Editing a two-helix minibinder against a CopG domain protein

The starting design is a 65-residue minibinder whose two helices lie against a ribbon-helix-helix CopG domain-containing protein from Bacillota. All structures and binding effects described here are computed estimates, and none has been tested by experiment.

Target sequence: MRIRNNKVNVFLSDDEKFILKRASSKLNLSQSEYIRNLIVGYEIKIPEVKEEPKPKKEEYIIENIAKALEENIECLIKVKNKFHYLGYFEDERAIGTKIEYLKLQNTTLNKYIPIENDKDNAT

Starting binder sequence: GEISEDEIYIVDKLVQVLDFGLQDATDQFDSSDDRRGRKRDRREILFLVDLLNDFMEFFLRLLKR

In silico complex, binder last:
């Protein structure tokens, strides 16, 4: 007996299929689990419910996400530099554009973190 | 906007999954000596960055509401 009885057929290119298999395997998830986690993150809809007051943990989790995103941006900058040194200029330009978009999203995300505007160094 | 504890938990897990996957993909690229393997690894990195961007855009829309 299966809890999940609905299947969806999708067409993927050979490259997309390979990337999906590799990404899910490296994350120790089945392909179905990987896709479901992405879908749930995209389609979070929760019925309105009267709940007891929750602590202000959302701000700490948002701060953790912003920190993780910043660390990923730093990693990707190093990857972009390696693409340059190895001569992968098309991929260097592509990843550079994506990095700049991540930086804009991170800036927007930081608007939801409690303000501590006494940065030691405003440069 | 109201963001439930369940939504925050799911988002936190998805960020962890993407963060781990991207680090692993970059490590795979760094260790690859094969030209065909390096091309595949570069495409994997670009795909994961696209997923991260899409996920972050969705998450920001949740916060705004």

The binder's first helix runs along the target from Glu58 to Tyr88, and its second returns along it to Tyr112. Much of the contact is hydrophobic, with salt bridges from binder Asp30, Arg42 and Asp50 to target Lys82, Asp91 and Lys98, respectively. The binder also meets residues nearer the target's N terminus, including Phe18, Arg22 and Leu27. Each trial edits the best design so far, called the baseline.

Trial 1. Following R40L/L48A, the binder is predicted to bind much less tightly. In the second helix, binder Arg40 rests against target Phe18, whereas leucine finds no lasting partner. Position 48 makes no steady contact either way, though shrinking its leucine could weaken the binder's own packing. The pose shifts and hydrogen bonds to target Gln105 disappear. The two edits' effects cannot be separated, and neither is kept.

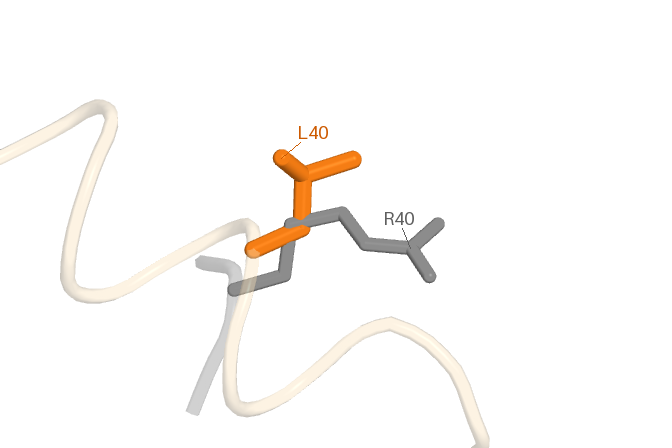
R40L, with the old binder laid onto the new pose and no target residue near enough to draw; in close-ups the old side chain is gray, the new one orange and target residues blue. Here and below, any dashes link polar atoms that lie close in one sampled model; the description keeps to bonds found in a majority of the models.

Trial 2. Under R42F/I45Y, interaction with the target is predicted to be strongly disfavoured. Binder Arg42 lies against target Phe83 and Tyr88 while pairing with Asp91, and binder Ile45 touches target Val79. The variant cannot be placed reliably, so its contacts are unknown. Phenylalanine cannot form the salt bridge and tyrosine may crowd the space beside the valine, so either could be responsible. The baseline stands.

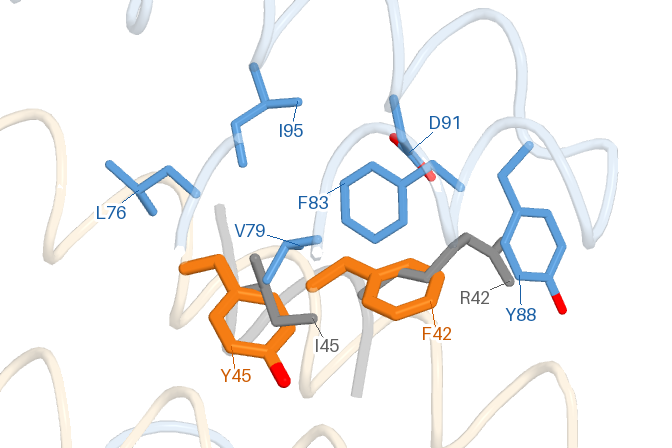
R42F/I45Y beside target Leu76, Val79, Phe83, Tyr88, Asp91 and Ile95.

Trial 3. Judged against the baseline, the modelled hold of L14A/K64Y is neither firmer nor looser. Binder position 14 only grazes target Leu38, as leucine or alanine. Near the binder's C terminus, Lys64 brushes target Tyr112, while the new tyrosine settles against both Thr108 and Tyr112 in a shifted pose. The extra contact brings no net gain, and the edits are dropped.

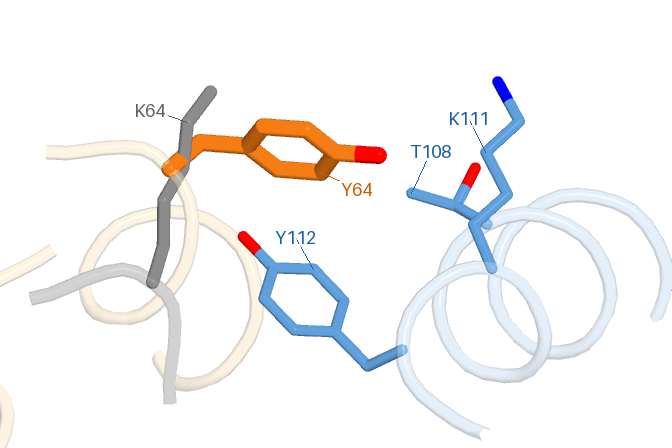
K64Y beside target Thr108, Lys111 and Tyr112.

Trial 4. Following I8K, the binder is predicted to bind more tightly. Early in the first helix, binder Ile8 lies against target Glu58 and Ile61, but the lysine has no steady partner. The pose moves, bringing binder Val11 onto target Ile61 and binder Leu18 onto target Ala68 and Leu69, while binder Asp19 loses its hydrogen bond to target Asn72. A positive side chain may suit the neighbourhood of the acidic Glu58, although no salt bridge appears to support that inference. I8K enters the baseline.

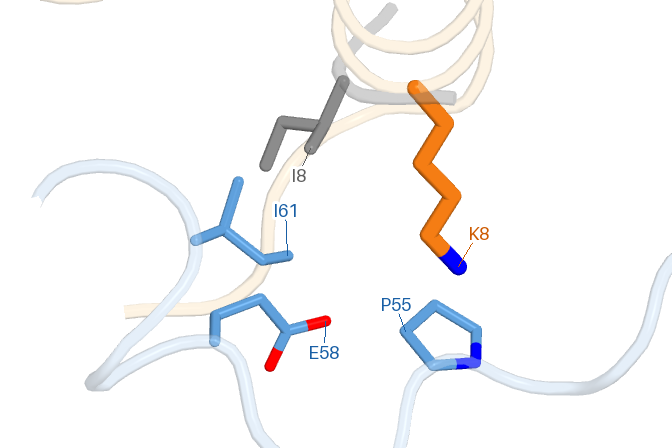
I8K beside target Pro55, Glu58 and Ile61.

Trial 5. Under D6K/V17R, the interaction is computed to be disfavoured. Binder Asp6 and Val17 touch target Ile44 and Leu27, respectively, and neither replacement keeps a stable contact. The pose shifts, undoing the recently gained packing of binder Val11 and Leu18, though other contacts form. Added positive charge evidently does not help everywhere on this helix. Both edits are discarded.

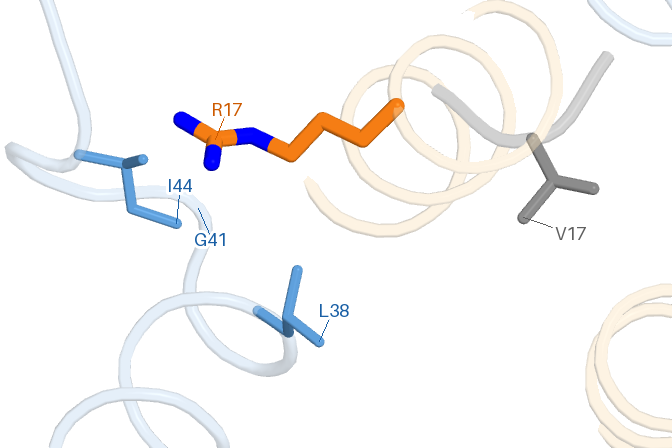
V17R with target Leu38, Gly41 and Ile44, the old binder laid onto the new pose.

Trial 6. Against the baseline, the predicted hold of T26D/K64A is far looser. Binder Thr26, late in the first helix, sits against target Val79; aspartate gives that up for a salt bridge to target Lys82. Binder position 64 skims target Tyr112 before and after. As the pose moves, binder Leu18 comes away from target Ala68, Leu69 and Asn72. The pair is not retained.

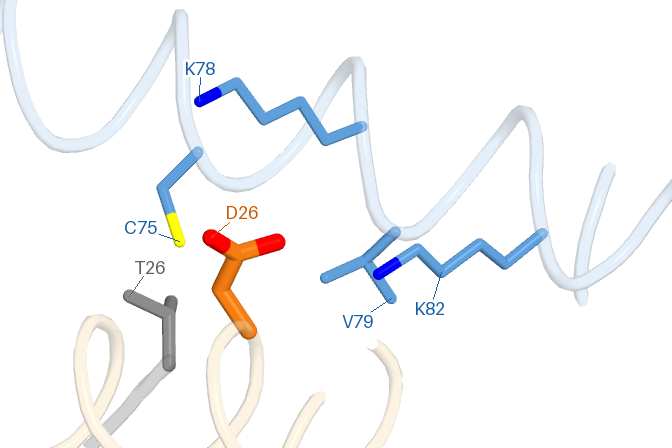
T26D, from the paired edit, beside target Cys75, Lys78, Val79 and Lys82.

Trial 7. With T26D alone, the binder is expected to bind much less tightly, so this edit is enough to produce a large loss. The aspartate forms a salt bridge and a backbone hydrogen bond with target Lys82, but the Val79 contact again goes and the pose shifts. Threonine has a methyl group to offer a hydrophobic neighbour, whereas a carboxylate is costly to strip of water. That cost plausibly outweighs the new charge pair. Thr26 stays.

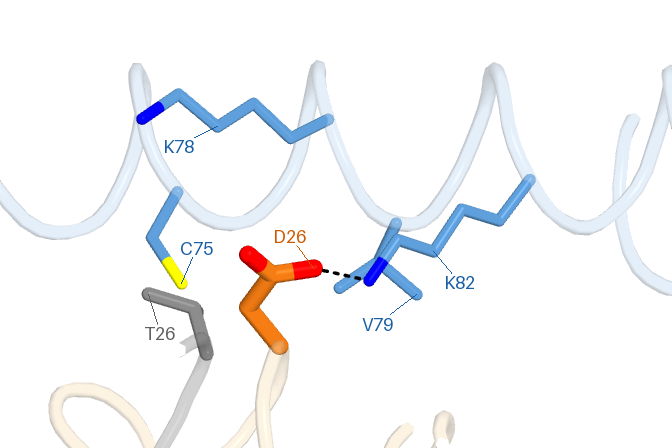
T26D alone beside target Cys75, Lys78, Val79 and Lys82.

Trial 8. Under L22I/Q23K, the interaction is predicted to be favoured. Binder Ile22 touches target Asn72 and Leu76 just as leucine does. Binder Gln23 has no steady partner, but lysine there forms a salt bridge with target Glu71. In the shifted pose, binder Lys8 meets target Glu58 and hydrogen-bonds to the backbone of target Lys56, which also pairs with binder Asp12. Binder Val11 and Leu18 lose their packing. The Glu71 bridge is a tempting explanation, but neither edit is tested alone. Both join I8K in the baseline.

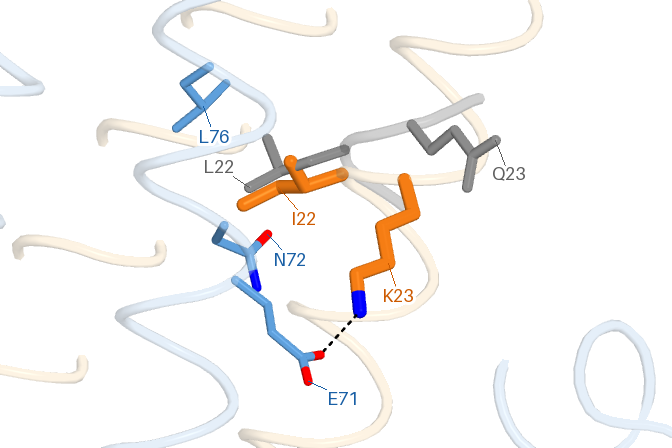
L22I/Q23K beside target Glu71, Asn72 and Leu76.

Trial 9. Compared with this baseline, the modelled hold of V17R/D19L is looser. Binder position 17 only brushes the target around Tyr42, with either side chain. Binder Asp19 hydrogen-bonds to target Asn72 but lies near the like charge of Glu71. Leucine removes that repulsion and rests on target Ala68, Leu69 and Asn72, keeping a backbone hydrogen bond to the last. Yet the pose moves and the links to target Lys56 break. V17R has now appeared in two losing pairs, which raises suspicion without isolating it. Neither edit is kept.

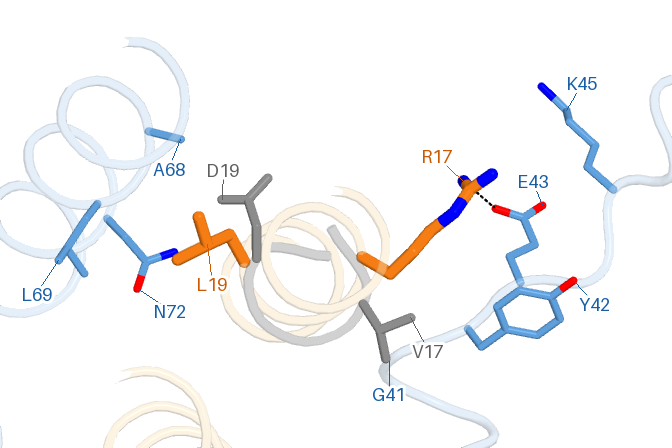
V17R/D19L beside target Gly41, Tyr42, Ala68, Leu69 and Asn72.

Trial 10. Following E57Q, the binder is expected to bind about as tightly as the baseline. In the second helix, binder Glu57 leans on target Tyr101 and hydrogen-bonds to it. Glutamine loses both interactions but retains the backbone hydrogen bond with target Gln105. The Tyr101 contact from this position therefore seems dispensable. The baseline is unchanged.

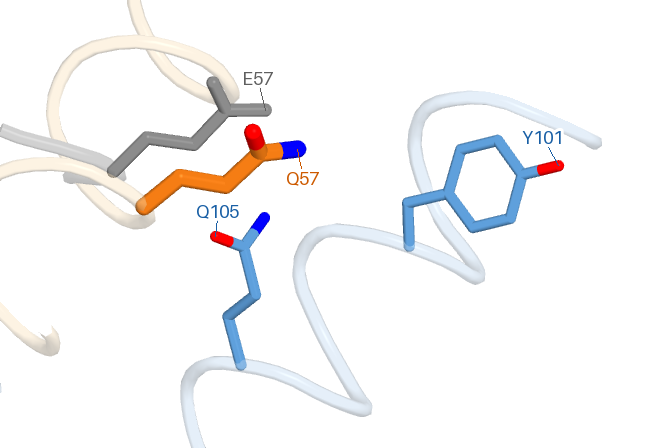
E57Q beside target Tyr101 and Gln105.

Trial 11. Under N53M/R65N, the interaction is predicted to be disfavoured. Binder Asn53 touches target Tyr101 and Leu102 and hydrogen-bonds to Gln105 and the Lys98 backbone. Methionine trades the Lys98 bond for packing, stays against Tyr101 and Leu102, and has a backbone hydrogen bond with Gln105. The binder's terminal residue 65 has no regular contact in either form. Farther away, the links to target Lys56 are lost. This trial cannot assign the loss to one edit, and both are dropped.

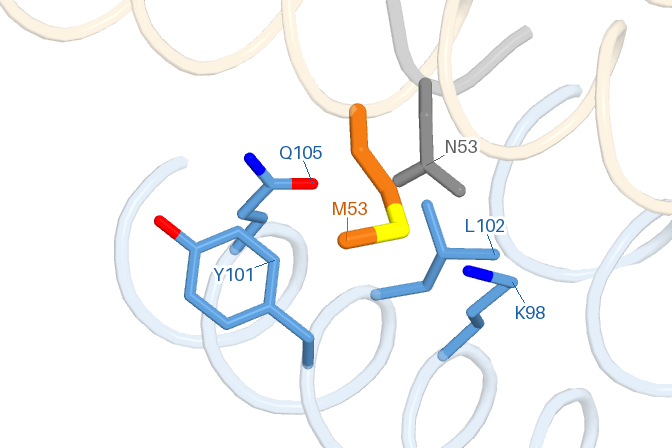
N53M, from the pair with R65N, beside target Lys98, Tyr101, Leu102 and Gln105.

Trial 12. Judged against the baseline, the computed hold of D12E is looser. Binder Asp12 pairs with target Lys56 and touches Ile61. Glutamate keeps the charge but is one methylene longer, and it lies against target Asn64 and Ile65 instead, without the salt bridge. The shifted pose also brings binder Glu5 near the like-charged target Glu58. Side-chain length appears to matter here as well as charge, and Asp12 stays.

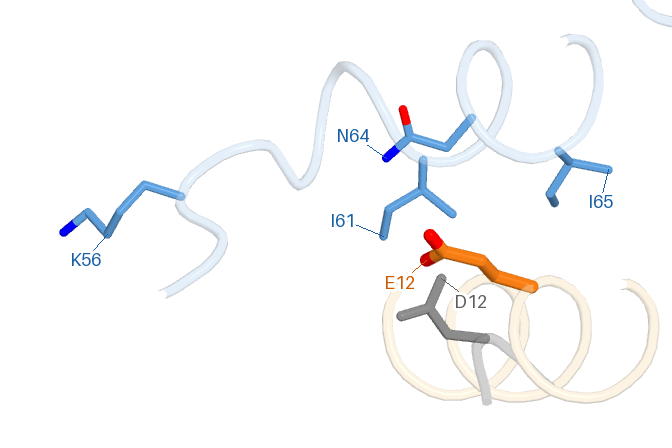
D12E beside target Lys56, Ile61, Asn64 and Ile65.

Trial 13. Following F47S/E57K, the binder is predicted to bind far less tightly. Binder position 47 has no steady contact before or after. Lys57 keeps the backbone hydrogen bond with target Gln105 but loses Tyr101, and the pose shifts away from target Lys56. Glutamine at 57 loses Tyr101 without penalty, so that loss is an unlikely explanation. The charge reversal or the removal of a large aromatic group from the binder could be responsible. Neither edit is carried forward.

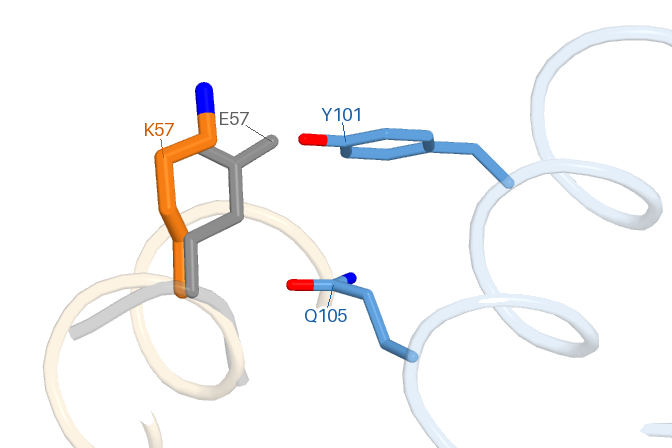
E57K with target Tyr101 and Gln105, the old binder laid onto the new pose.

Trial 14. Under D54Y, the interaction is computed to be strongly disfavoured. Neither aspartate nor tyrosine at this second-helix position makes a lasting contact. Elsewhere, binder Ile3 leaves target Glu58, binder Glu5 approaches it, and the Lys56 links break. The effect seems indirect, and the contacts do not explain its size. Asp54 remains.

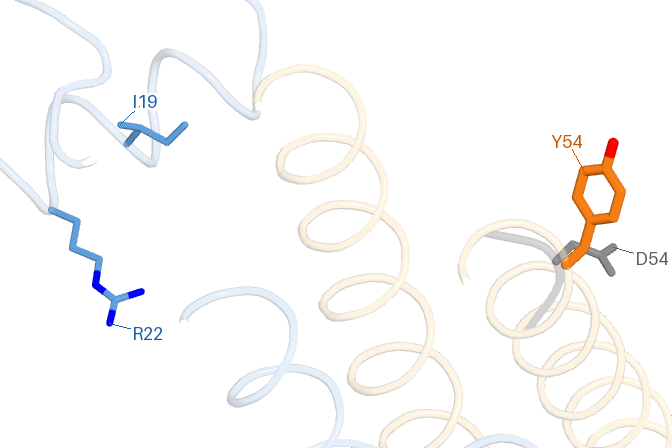
D54Y with target Ile19 and Arg22.

Trial 15. Against the baseline, the predicted hold of N53M alone is about the same. Methionine again lies against target Lys98, Tyr101 and Leu102, apparently compensating for asparagine's side-chain hydrogen bonding. This points to R65N, alone or in combination, as the source of the loss in trial 11. The links to target Lys56 vanish here too, so their loss does not by itself explain the earlier setbacks. The baseline keeps Asn53.

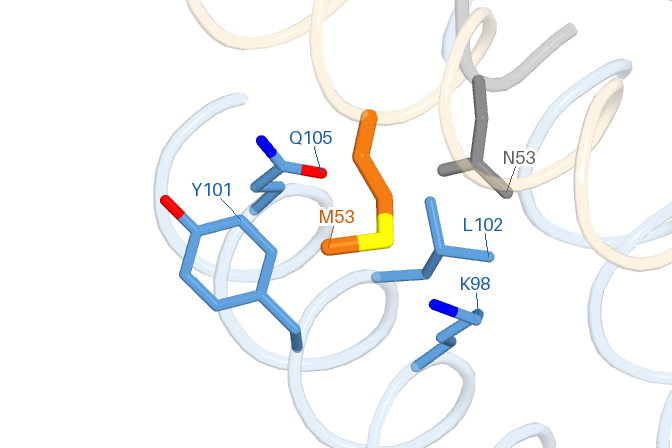
N53M alone beside target Lys98, Tyr101, Leu102 and Gln105.

Trial 16. Following F20V, the binder is expected to bind about as tightly as before. Binder Phe20 touches target Leu27 in the starting design but has no steady partner in the present baseline, and valine has none either. Only the contact of binder Asp12 with target Ile61 is lost. The ring seems unnecessary in this pose, but the edit offers no gain and is not kept.

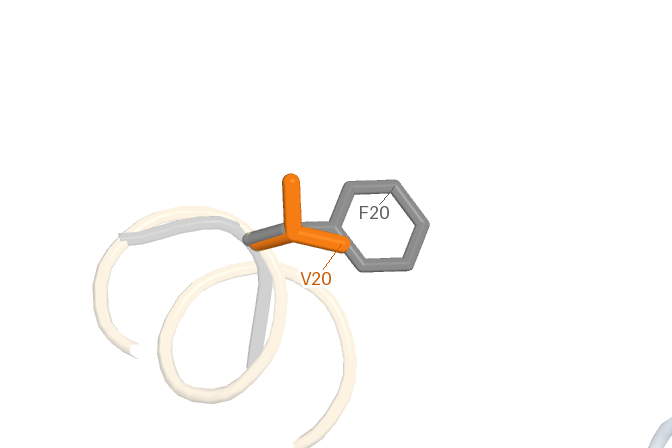
F20V, with the old binder laid onto the new pose and no target residue near enough to draw.

Trial 17. Under L14N/N53M, the modelled interaction is essentially unaffected. Binder Leu14 has no steady contact, and asparagine only skims target Asn37, Leu38, Val40 and Gly41. Met53 repeats its earlier contacts, while binder Ile45 slips off target Val79. Together with trial 3, this suggests that position 14 tolerates smaller or polar residues. The baseline stands.

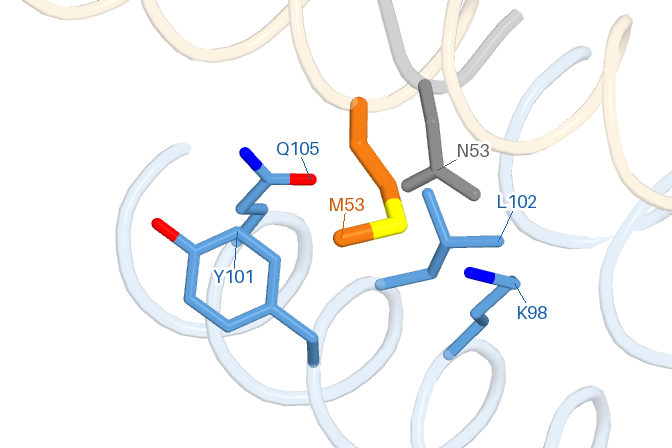
N53M, from the pair with L14N, beside target Lys98, Tyr101, Leu102 and Gln105.

Trial 18. Judged against the baseline, the predicted hold of L18I/R65N is far looser. Neither binder position has a steady contact before or after. Binder Lys8 gains a salt bridge to target Glu58 but loses its hydrogen bond to Lys56, and binder Ile3 and Asp12 lose packing. Isoleucine's branching near the backbone may disturb the helix, and R65N is already suspect, but the contacts leave the cause open. Both edits are dropped.

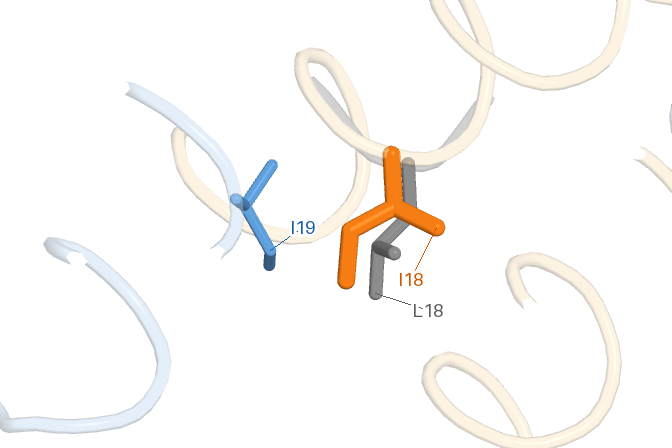
L18I with target Ile19, the old binder laid onto the new pose.

The best design overall is the baseline from trial 8, carrying I8K/L22I/Q23K. It is predicted to bind far better than the starting design, with a confidently modelled interface.

Final binder sequence: GEISEDEKYIVDKLVQVLDFGIKDATDQFDSSDDRRGRKRDRREILFLVDLLNDFMEFFLRLLKR

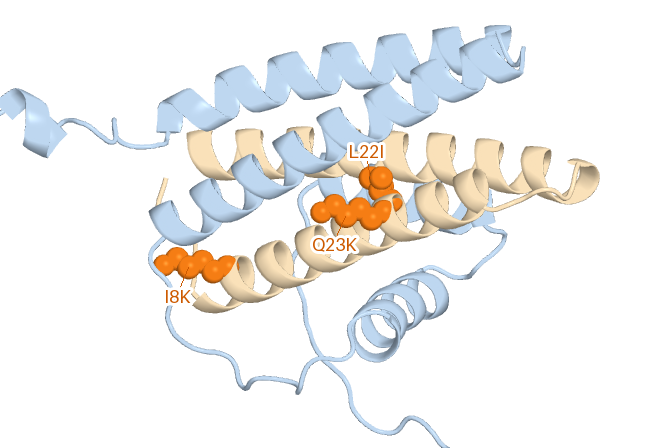
The final complex, with the target pale blue, the binder pale orange and the side chains changed from the start as orange spheres.

The predictions favour a binder that covers the target's long hydrophobic strip. Binder Val15, Phe55, Met56, Phe59, Leu60 and Leu63 meet the patch formed by target Ile62, Ile65, Leu69, Leu109 and Tyr112. Binder Ile22, Ile45, Leu46, Val49 and Leu52 cover target Leu76, Val79, Ile95 and Leu102, and binder Phe29 meets target Phe83, Leu86 and Tyr88. Most of these positions are unedited, so the case for hydrophobic side chains there rests on the modelled contacts.

Around that strip, the favoured design has lysine at 8 near target Glu58, lysine at 23 facing Glu71 and arginine at 42 facing Asp91. Its aspartates at 12, 30 and 50 face target Lys56, Lys82 and Lys98. Position 26 does better with a small uncharged threonine against target Val79, while 53 accepts asparagine or methionine and 57 accepts glutamate or glutamine.

The predictions argue most directly against aspartate at 26, glutamate at 12 and tyrosine at 54. Evidence from paired edits also discourages aromatics at 42 and 45 together, arginine at 17 and asparagine at 65. On this target, a new salt bridge may not repay lost hydrophobic packing, and a position with no steady contact is not necessarily free to change.